Interviewer: The target is a lipase from Cyanophyceae: MSTPNIILEGYLAGAGDYIPIAQKLKNKNLLATVVPLKWWEWVPTVGGRSIASILEKLDQTVNLELEKTGASKVNIIAHSAGGWLSRIYLGDRPYYDKVWNARPKVAKLICLGTPQRSLEPWSLPNLGFVNDNYPDAFYDDIEYICIAGKSVQGKKSTPKKWLAYSSYELTTGQGDAWGDGIIPIEAAYLDGATNIAIDGVYHSPRSGKWYGSQEVVDIWAKYLL

The starting minibinder is: LKFSDDDEDESDLSPEEKKERKAAAKELLAYLKKAPGGRILYEIIKHYHNKSQPKALAEVDDE

The two are predicted to dock like this:
């Protein structure tokens, strides 16, 4: 039985930008489903508040696909914040008032431009929880793959490079790093994971080639075979 | 604060969902005004959710 692939969006994104990723995976004869979120469903979570409502949508999608396919496990493909949300989902410690404990249902976690570490105040409470409890590629029976984009070096020279500089500085304290325009490469890796940087890849489809572009999907989808 | 024009599925939204979206946008803006680093976060959201964005640079990196 083929392992279903579950696609989880990034913060405030909405599911629409990820439908083409699912189609590209289906064209490779892979099972793919996007978690059905509207961007405004994220708003109660801002400011470092609980993301449990997002995890409920993720869990519903996972369980439906397991039931529909008869598979015992899924793969999760998570963009940006979705990656560290998925790390909370795997875990066996109480997150607020619930233990998600999805580890037995997940085979692989592919993180696409995920800030695995960040000093950014909205991310810090939740990243603190995940990194204190589940550091790095924490579970030996889960394959972690981290994809970082290398398209923009942060500089205080032009608006685009300045935005990247500011975002990288907010994330790691080093604005002059290389990254995908939002997340510097060093923040996107997990020790013990497969960590890959891809040249010319941006954080979002509005900036150009990104994690959902055909040639980039062709690279990371090999880990799903 | 404007979110992507790619919300083309707005025709599928119920009146209640449209109301939720409007309320959510207002709440998000209020949080961005209060948050440490909120201006940078606002510019990130604006850049990645609006169609208008800075184009490539005729840059002088040696400023």
């Amino acid at each position: 039985m083929s392992t279903p692939n579950i696609i989880l969006e990034g913060y405030l994104a909405g599911a629409g930008d990820y439908i083409p990723i699912a189609q590209k995976l289906k064209n490779k004869n892979l099972l793919a489903t996007v978690v059905p979120l509207k961007w405004w469903e994220w708003v109660p979570t801002v400011g470092g508040r609980s993301i449990a409502s997002i995890l409920e949508k993720l869990d519903q999608t996972v369980n439906l696909e397991l039931e529909k396919t008869g598979a015992s496990k899924v793969n999760i493909i998570a963009h940006s914040a979705g990656g560290w949300l998925s790390r909370i989902y795997l875990g066996d410690r109480p997150y607020y008032d619930k233990v998600w404990n999805a580890r037995p249902k997940v085979a692989k976690l592919i993180c696409l431009g995920t800030p695995q570490r960040s000093l950014e105040p909205w991310s810090l409470p939740n990243l603190g929880f995940v990194n204190d409890n589940y550091p790095d590629a924490f579970y030996d029976d889960i394959e972690y793959i981290c994809i970082a984009g290398k398209s923009v070096q942060g500089k205080k020279s032009t608006p685009k490079k300045w935005l990247a500089y500011s975002s990288y500085e907010l994330t790691t304290g080093q604005g002059d790093a290389w990254g995908d325009g939002i997340i510097p490469i060093e923040a996107a890796y997990l020790d013990g994971a497969t960590n890959i940087a891809i040249d010319g890849v941006y954080h979002s489809p509005r900036s150009g080639k990104w994690y959902g572009s055909q040639e980039v999907v062709d690279i990371w989808a090999k880990y799903l075979l | 604060l404007k979110f992507s024009d790619d919300d083309e599925d707005e025709s599928d939204l119920s009146p209640e969902e449209k109301k939720e979206r409007k309320a959510a946008a207002k709440e998000l803006l209020a949080y961005l005004k209060k948050a440490p680093g909120g201006r940078i976060l606002y510019e990130i959201i604006k850049h990645y959710h609006n169609k208008s964005q800075p184009k490539a640079l005729a840059e002088v990196d040696d400023e």

Where do they meet?

Designer: Binder helix 1 lies against the target's W39, W40, V43 and W122, while helix 2 reaches its L163, L170 and I182. This largely hydrophobic site also includes charged R49, E120 and R206. All structures and binding outcomes here are predictions, with no measurements behind them.

Interviewer: Does L13→S/L28→F bind less or more avidly than the start?

Designer: Less avidly, by prediction. Binder L13 originally touches target W40, and L28 nestles among target L12, V43 and W122. The variant has no reliable pose, so either lost packing or crowding could be responsible.

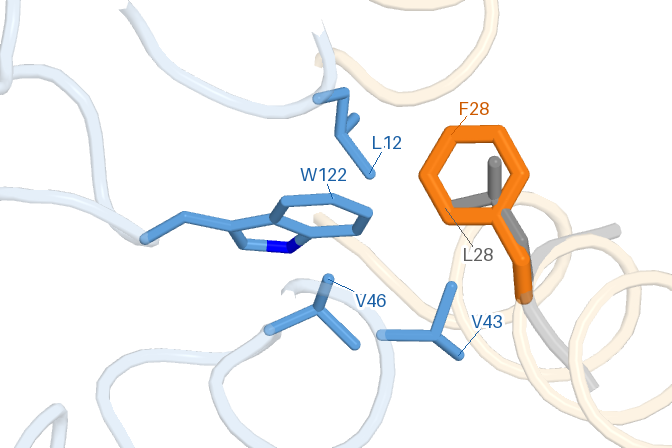
L28→F beside target L12, V43 and W122, with the old side chain gray, the new orange and target residues blue. Only one of the repeated predictions is pictured each time, with dashes for its possible hydrogen bonds; the discussion ignores those that don't recur across predictions.

Interviewer: What does L28→H/Y31→T do to the strength of the complex?

Designer: It is predicted to weaken it greatly. Binder Y31 normally rests against target V46, G47, R49 and W122, hydrogen-bonding to R49. No convincing pose emerges, but polar histidine and short threonine plausibly cover this greasy patch poorly.

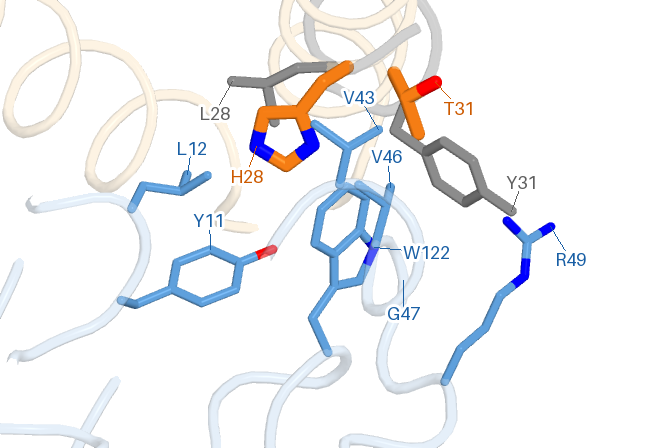
L28→H/Y31→T with target L12, V43, V46, R49 and W122.

Interviewer: With I40→V/L41→F, does the binder hold on any differently?

Designer: Not really, as modelled. Valine keeps the contacts with target S166 and L170, while phenylalanine keeps E120 and W122 but loses L170. The starting sequence remains our working design.

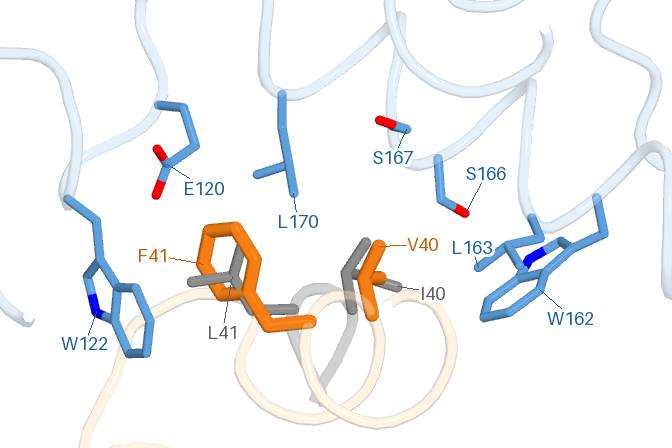
I40→V/L41→F with target E120, W122, S166 and L170.

Interviewer: How would you describe the impact of E17→D/E20→Q?

Designer: Negligible, the prediction suggests. Both binder positions only graze target W40, before and after, so there is probably little to gain or lose.

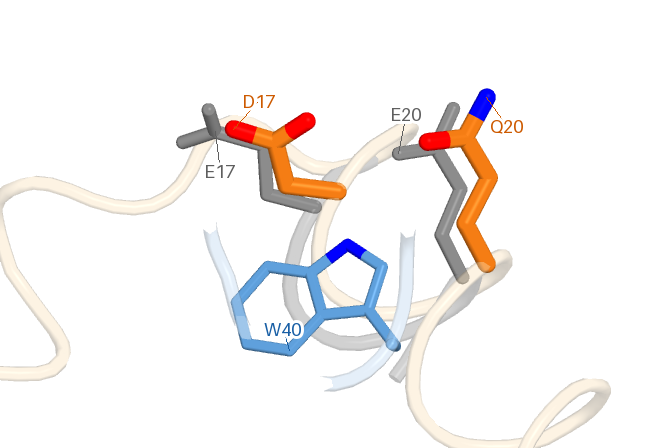
E17→D/E20→Q near target W40.

Interviewer: Is L28→W/H47→V a more or less avid binder?

Designer: Less avid, computationally. It replaces the leucine lying against target L12, V43 and W122, and the histidine against target L163. Tryptophan may be too bulky, though without a dependable pose or separate mutations I can't assign blame.

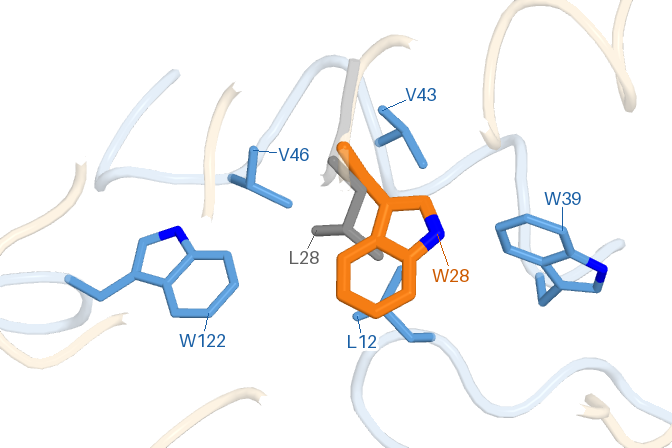
L28→W among target L12, V43 and W122.

Interviewer: What happens to the complex with Y31→I/Q53→D?

Designer: Nothing notable is predicted. Isoleucine still meets target V46 and W122 but gives up G47 and the R49 hydrogen bond, suggesting that bond is dispensable. Binder position 53 loses only a faint touch on target R206.

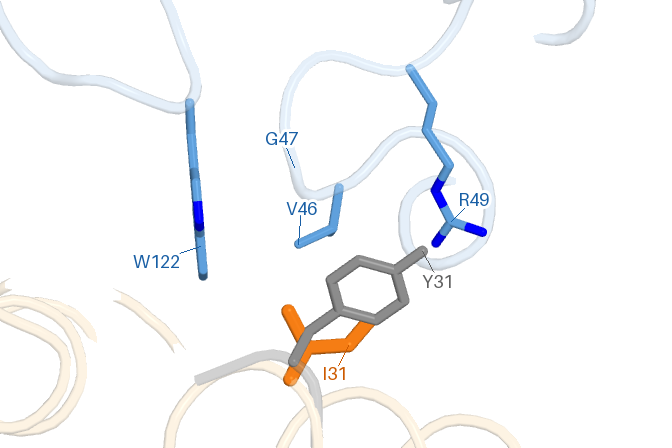
Y31→I with target V46, G47, R49 and W122.

Interviewer: Does D7→W/R21→Y change the binder's hold?

Designer: Yes, it is expected to loosen. Binder D7 has no lasting contact, whereas R21 lies against target W39 and W40. Those rings may prefer a flexible, positive side chain, but the variant can't be placed reliably and either mutation could matter.

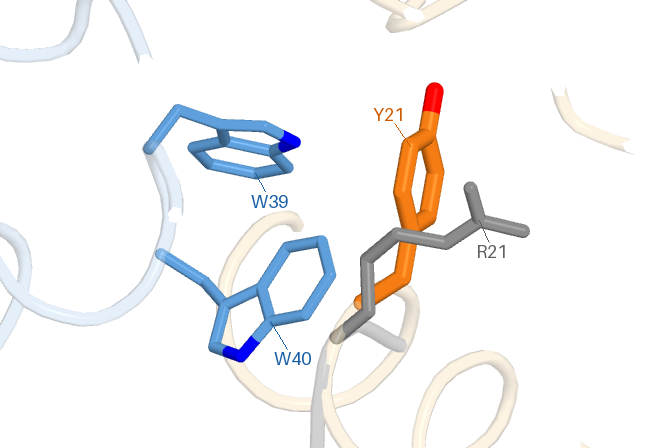
R21→Y beside target W39 and W40.

Interviewer: What impact does E20→F/L57→H have?

Designer: A negligible one, in the model. The binder loses its brush with target W40 at position 20 and its packing against target K160 at 57, so neither looks essential. The working design is unchanged.

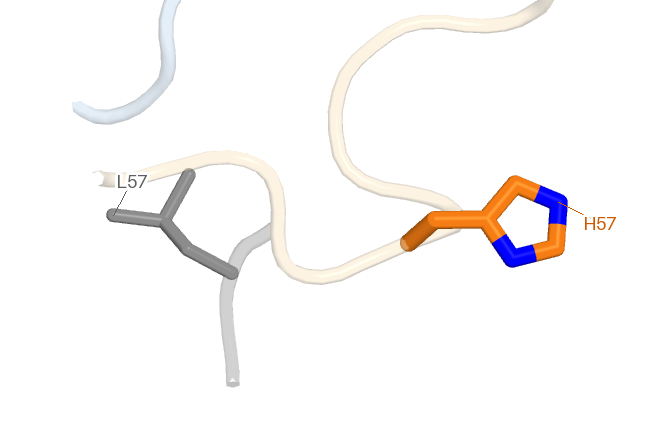
L57→H, with the old binder laid onto the new pose and no target residue close enough to draw.

Interviewer: Does R21→K/Y48→H bind less or more avidly?

Designer: More avidly, by prediction, and both mutations enter the working design. Lysine preserves the packing against target W39 and W40. Histidine gives up tyrosine's contact with target I182, keeps the backbone hydrogen bond to R206, and adds a hydrogen bond to S204. That polar pairing may help, though its effect isn't separated from lysine's.

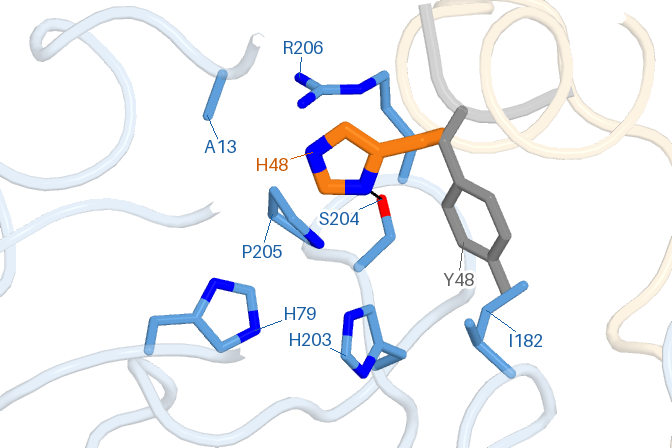
Y48→H with target I182, S204 and R206.

Interviewer: What does L32→D/P54→Y do to the complex?

Designer: It sharply weakens the predicted binding, leaving no trustworthy pose. Binder L32 had leaned on target W122, while P54 had no steady partner. Putting a carboxylate against that ring is probably costly, although the tyrosine may contribute.

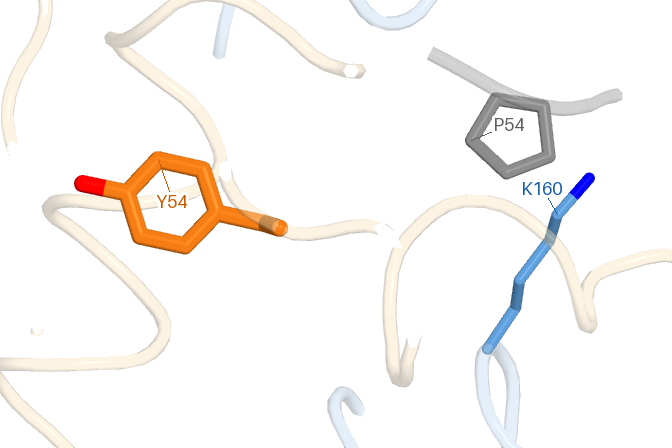
P54→Y near target K160, with the variant laid onto the earlier design's pose.

Interviewer: If we swap in F3→Y/K55→Y, is the grip different?

Designer: Yes, the modelled grip weakens. Binder position 3 trades packing on target W39 for glancing contact with L12 and A13, and position 55 stops brushing target K160. The pose shifts, and binder H47 loses a hydrogen bond to target S207. These losses may add up.

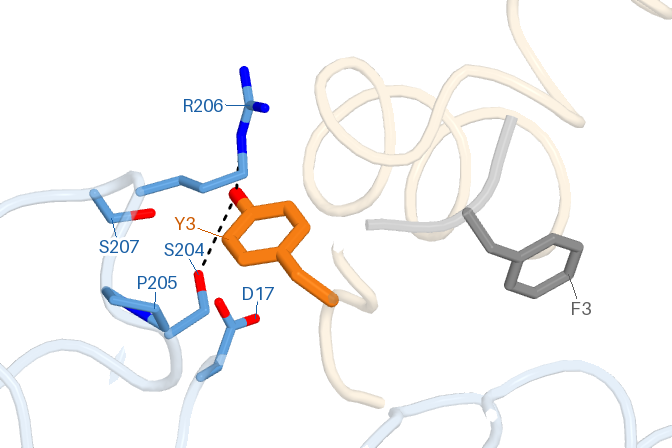
F3→Y with target D17, P205 and R206, the old binder laid onto the new pose.

Interviewer: How would you describe the impact of Q53→I/V60→A?

Designer: Strongly positive, the prediction says, so both are carried forward. Binder Q53 lay against target R206; in a shifted pose, isoleucine meets L12 and W39, which suit a hydrophobic side chain. Position 60 loses its backbone hydrogen bond to target K161. Meanwhile binder I40 gains target W162, H48 gains I182, and F3 moves from W39 to I19. The benefit may come from this whole rearrangement.

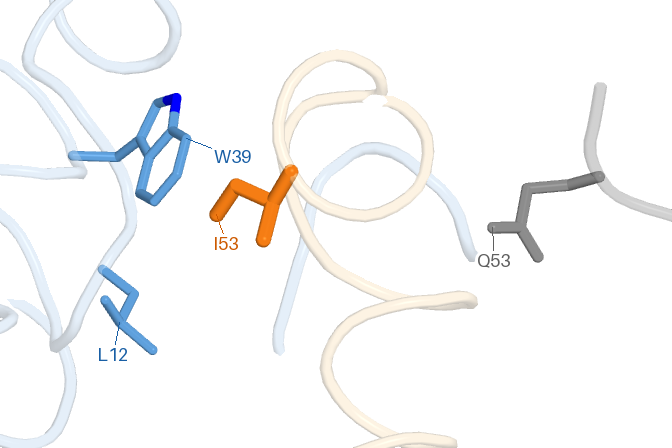
Q53→I with target L12 and W39, the old binder laid onto the new pose.

Interviewer: Is binding less or more avid with D9→S/P54→T?

Designer: More avid, as computed, and this becomes the working design. Neither position holds a steady target contact before or after. Elsewhere binder A35 gains target W122, while F3 loses I19 and H48 loses a hydrogen bond to S207. The contacts don't explain the improvement.

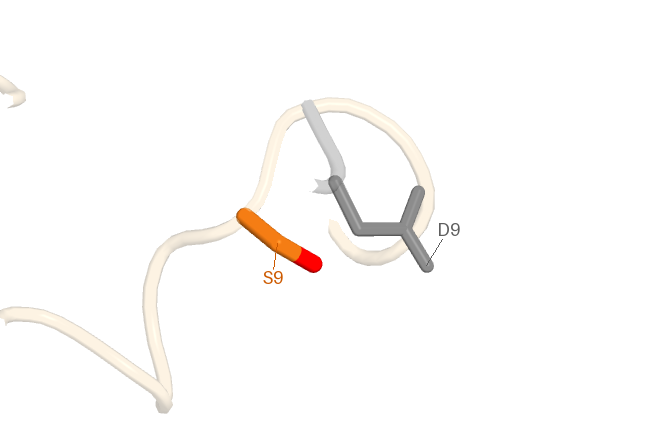
D9→S, with no target residue close enough to draw.

Interviewer: What does L32→I/L41→R do to binding strength?

Designer: Nothing notable in the prediction, so neither is kept. Isoleucine maintains the contact with target W122. Arginine also keeps W122, reaches target Y11 and forms a salt bridge with E120. The cost of stripping water from those charges may offset their attraction.

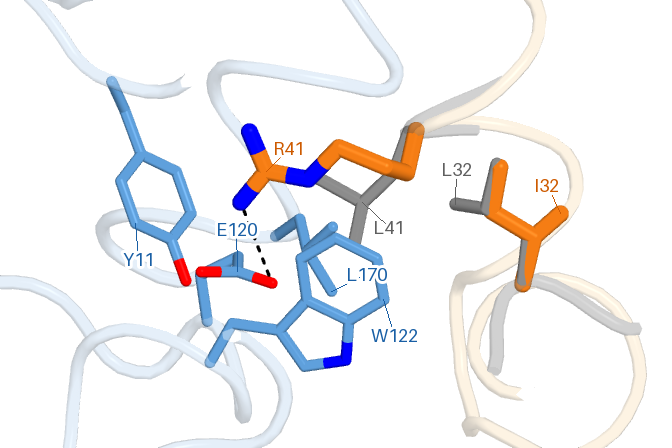
L32→I/L41→R with target Y11, E120 and W122.

Interviewer: Does the binder hold on differently with G37→L/N50→Y?

Designer: Yes, its predicted hold is far weaker. Both positions previously just skimmed the target; now leucine presses on target P121 and L170, and tyrosine on R206. However, binder A35 loses target W122 and I40 loses W162. Perhaps larger residues distort these loops, since glycine and asparagine allow turns that others resist.

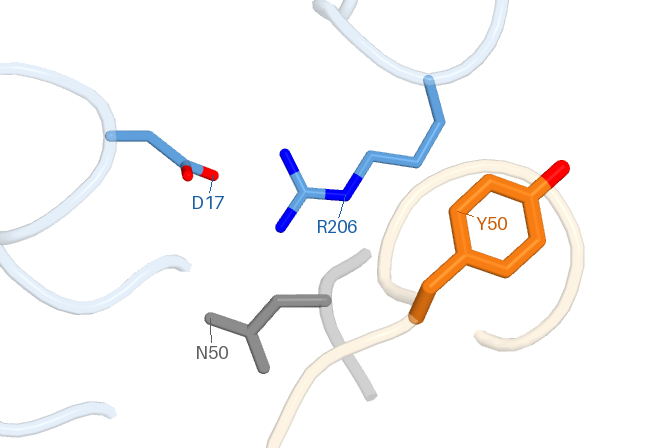
N50→Y near target D17 and R206.

Interviewer: Which design comes out best overall?

Designer: The one carrying D9→S/R21→K/Y48→H/Q53→I/P54→T/V60→A, predicted to bind far better than the start: LKFSDDDESESDLSPEEKKEKKAAAKELLAYLKKAPGGRILYEIIKHHHNKSITKALAEADDE

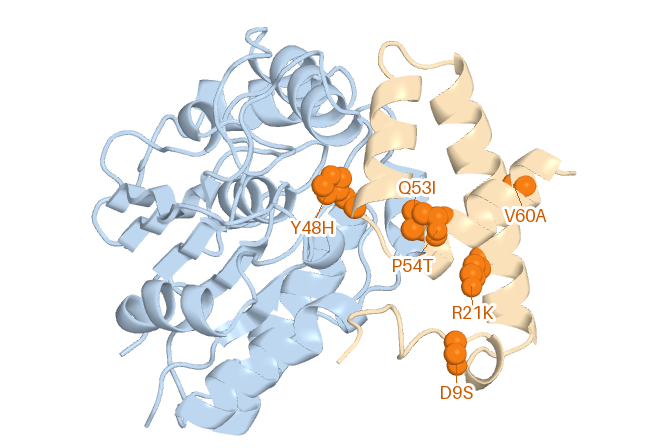
The final complex, with the target pale blue, the binder pale orange and side chains that differ from the start as orange spheres.

Interviewer: So what does this target want from a binder?

Designer: The predictions favor hydrophobic coverage of target L12, V43 and W122, using leucine at binder position 28, tyrosine or isoleucine at 31, and leucine or isoleucine at 32. They favor lysine or arginine at 21 against target W39 and W40, isoleucine at 53 against W39, and histidine at 48 hydrogen-bonding to S204. Binder I40 and I44 cover the target's W162, L163, L170 and I182, while position 41 tolerates varied chemistry.

They disfavor aromatics at binder positions 21 and 28, tyrosine at 3, polar replacements facing target W122 from helix 1, and bulk at loop positions 37 and 50. Because the mutations come in pairs, each single-position preference remains an inference.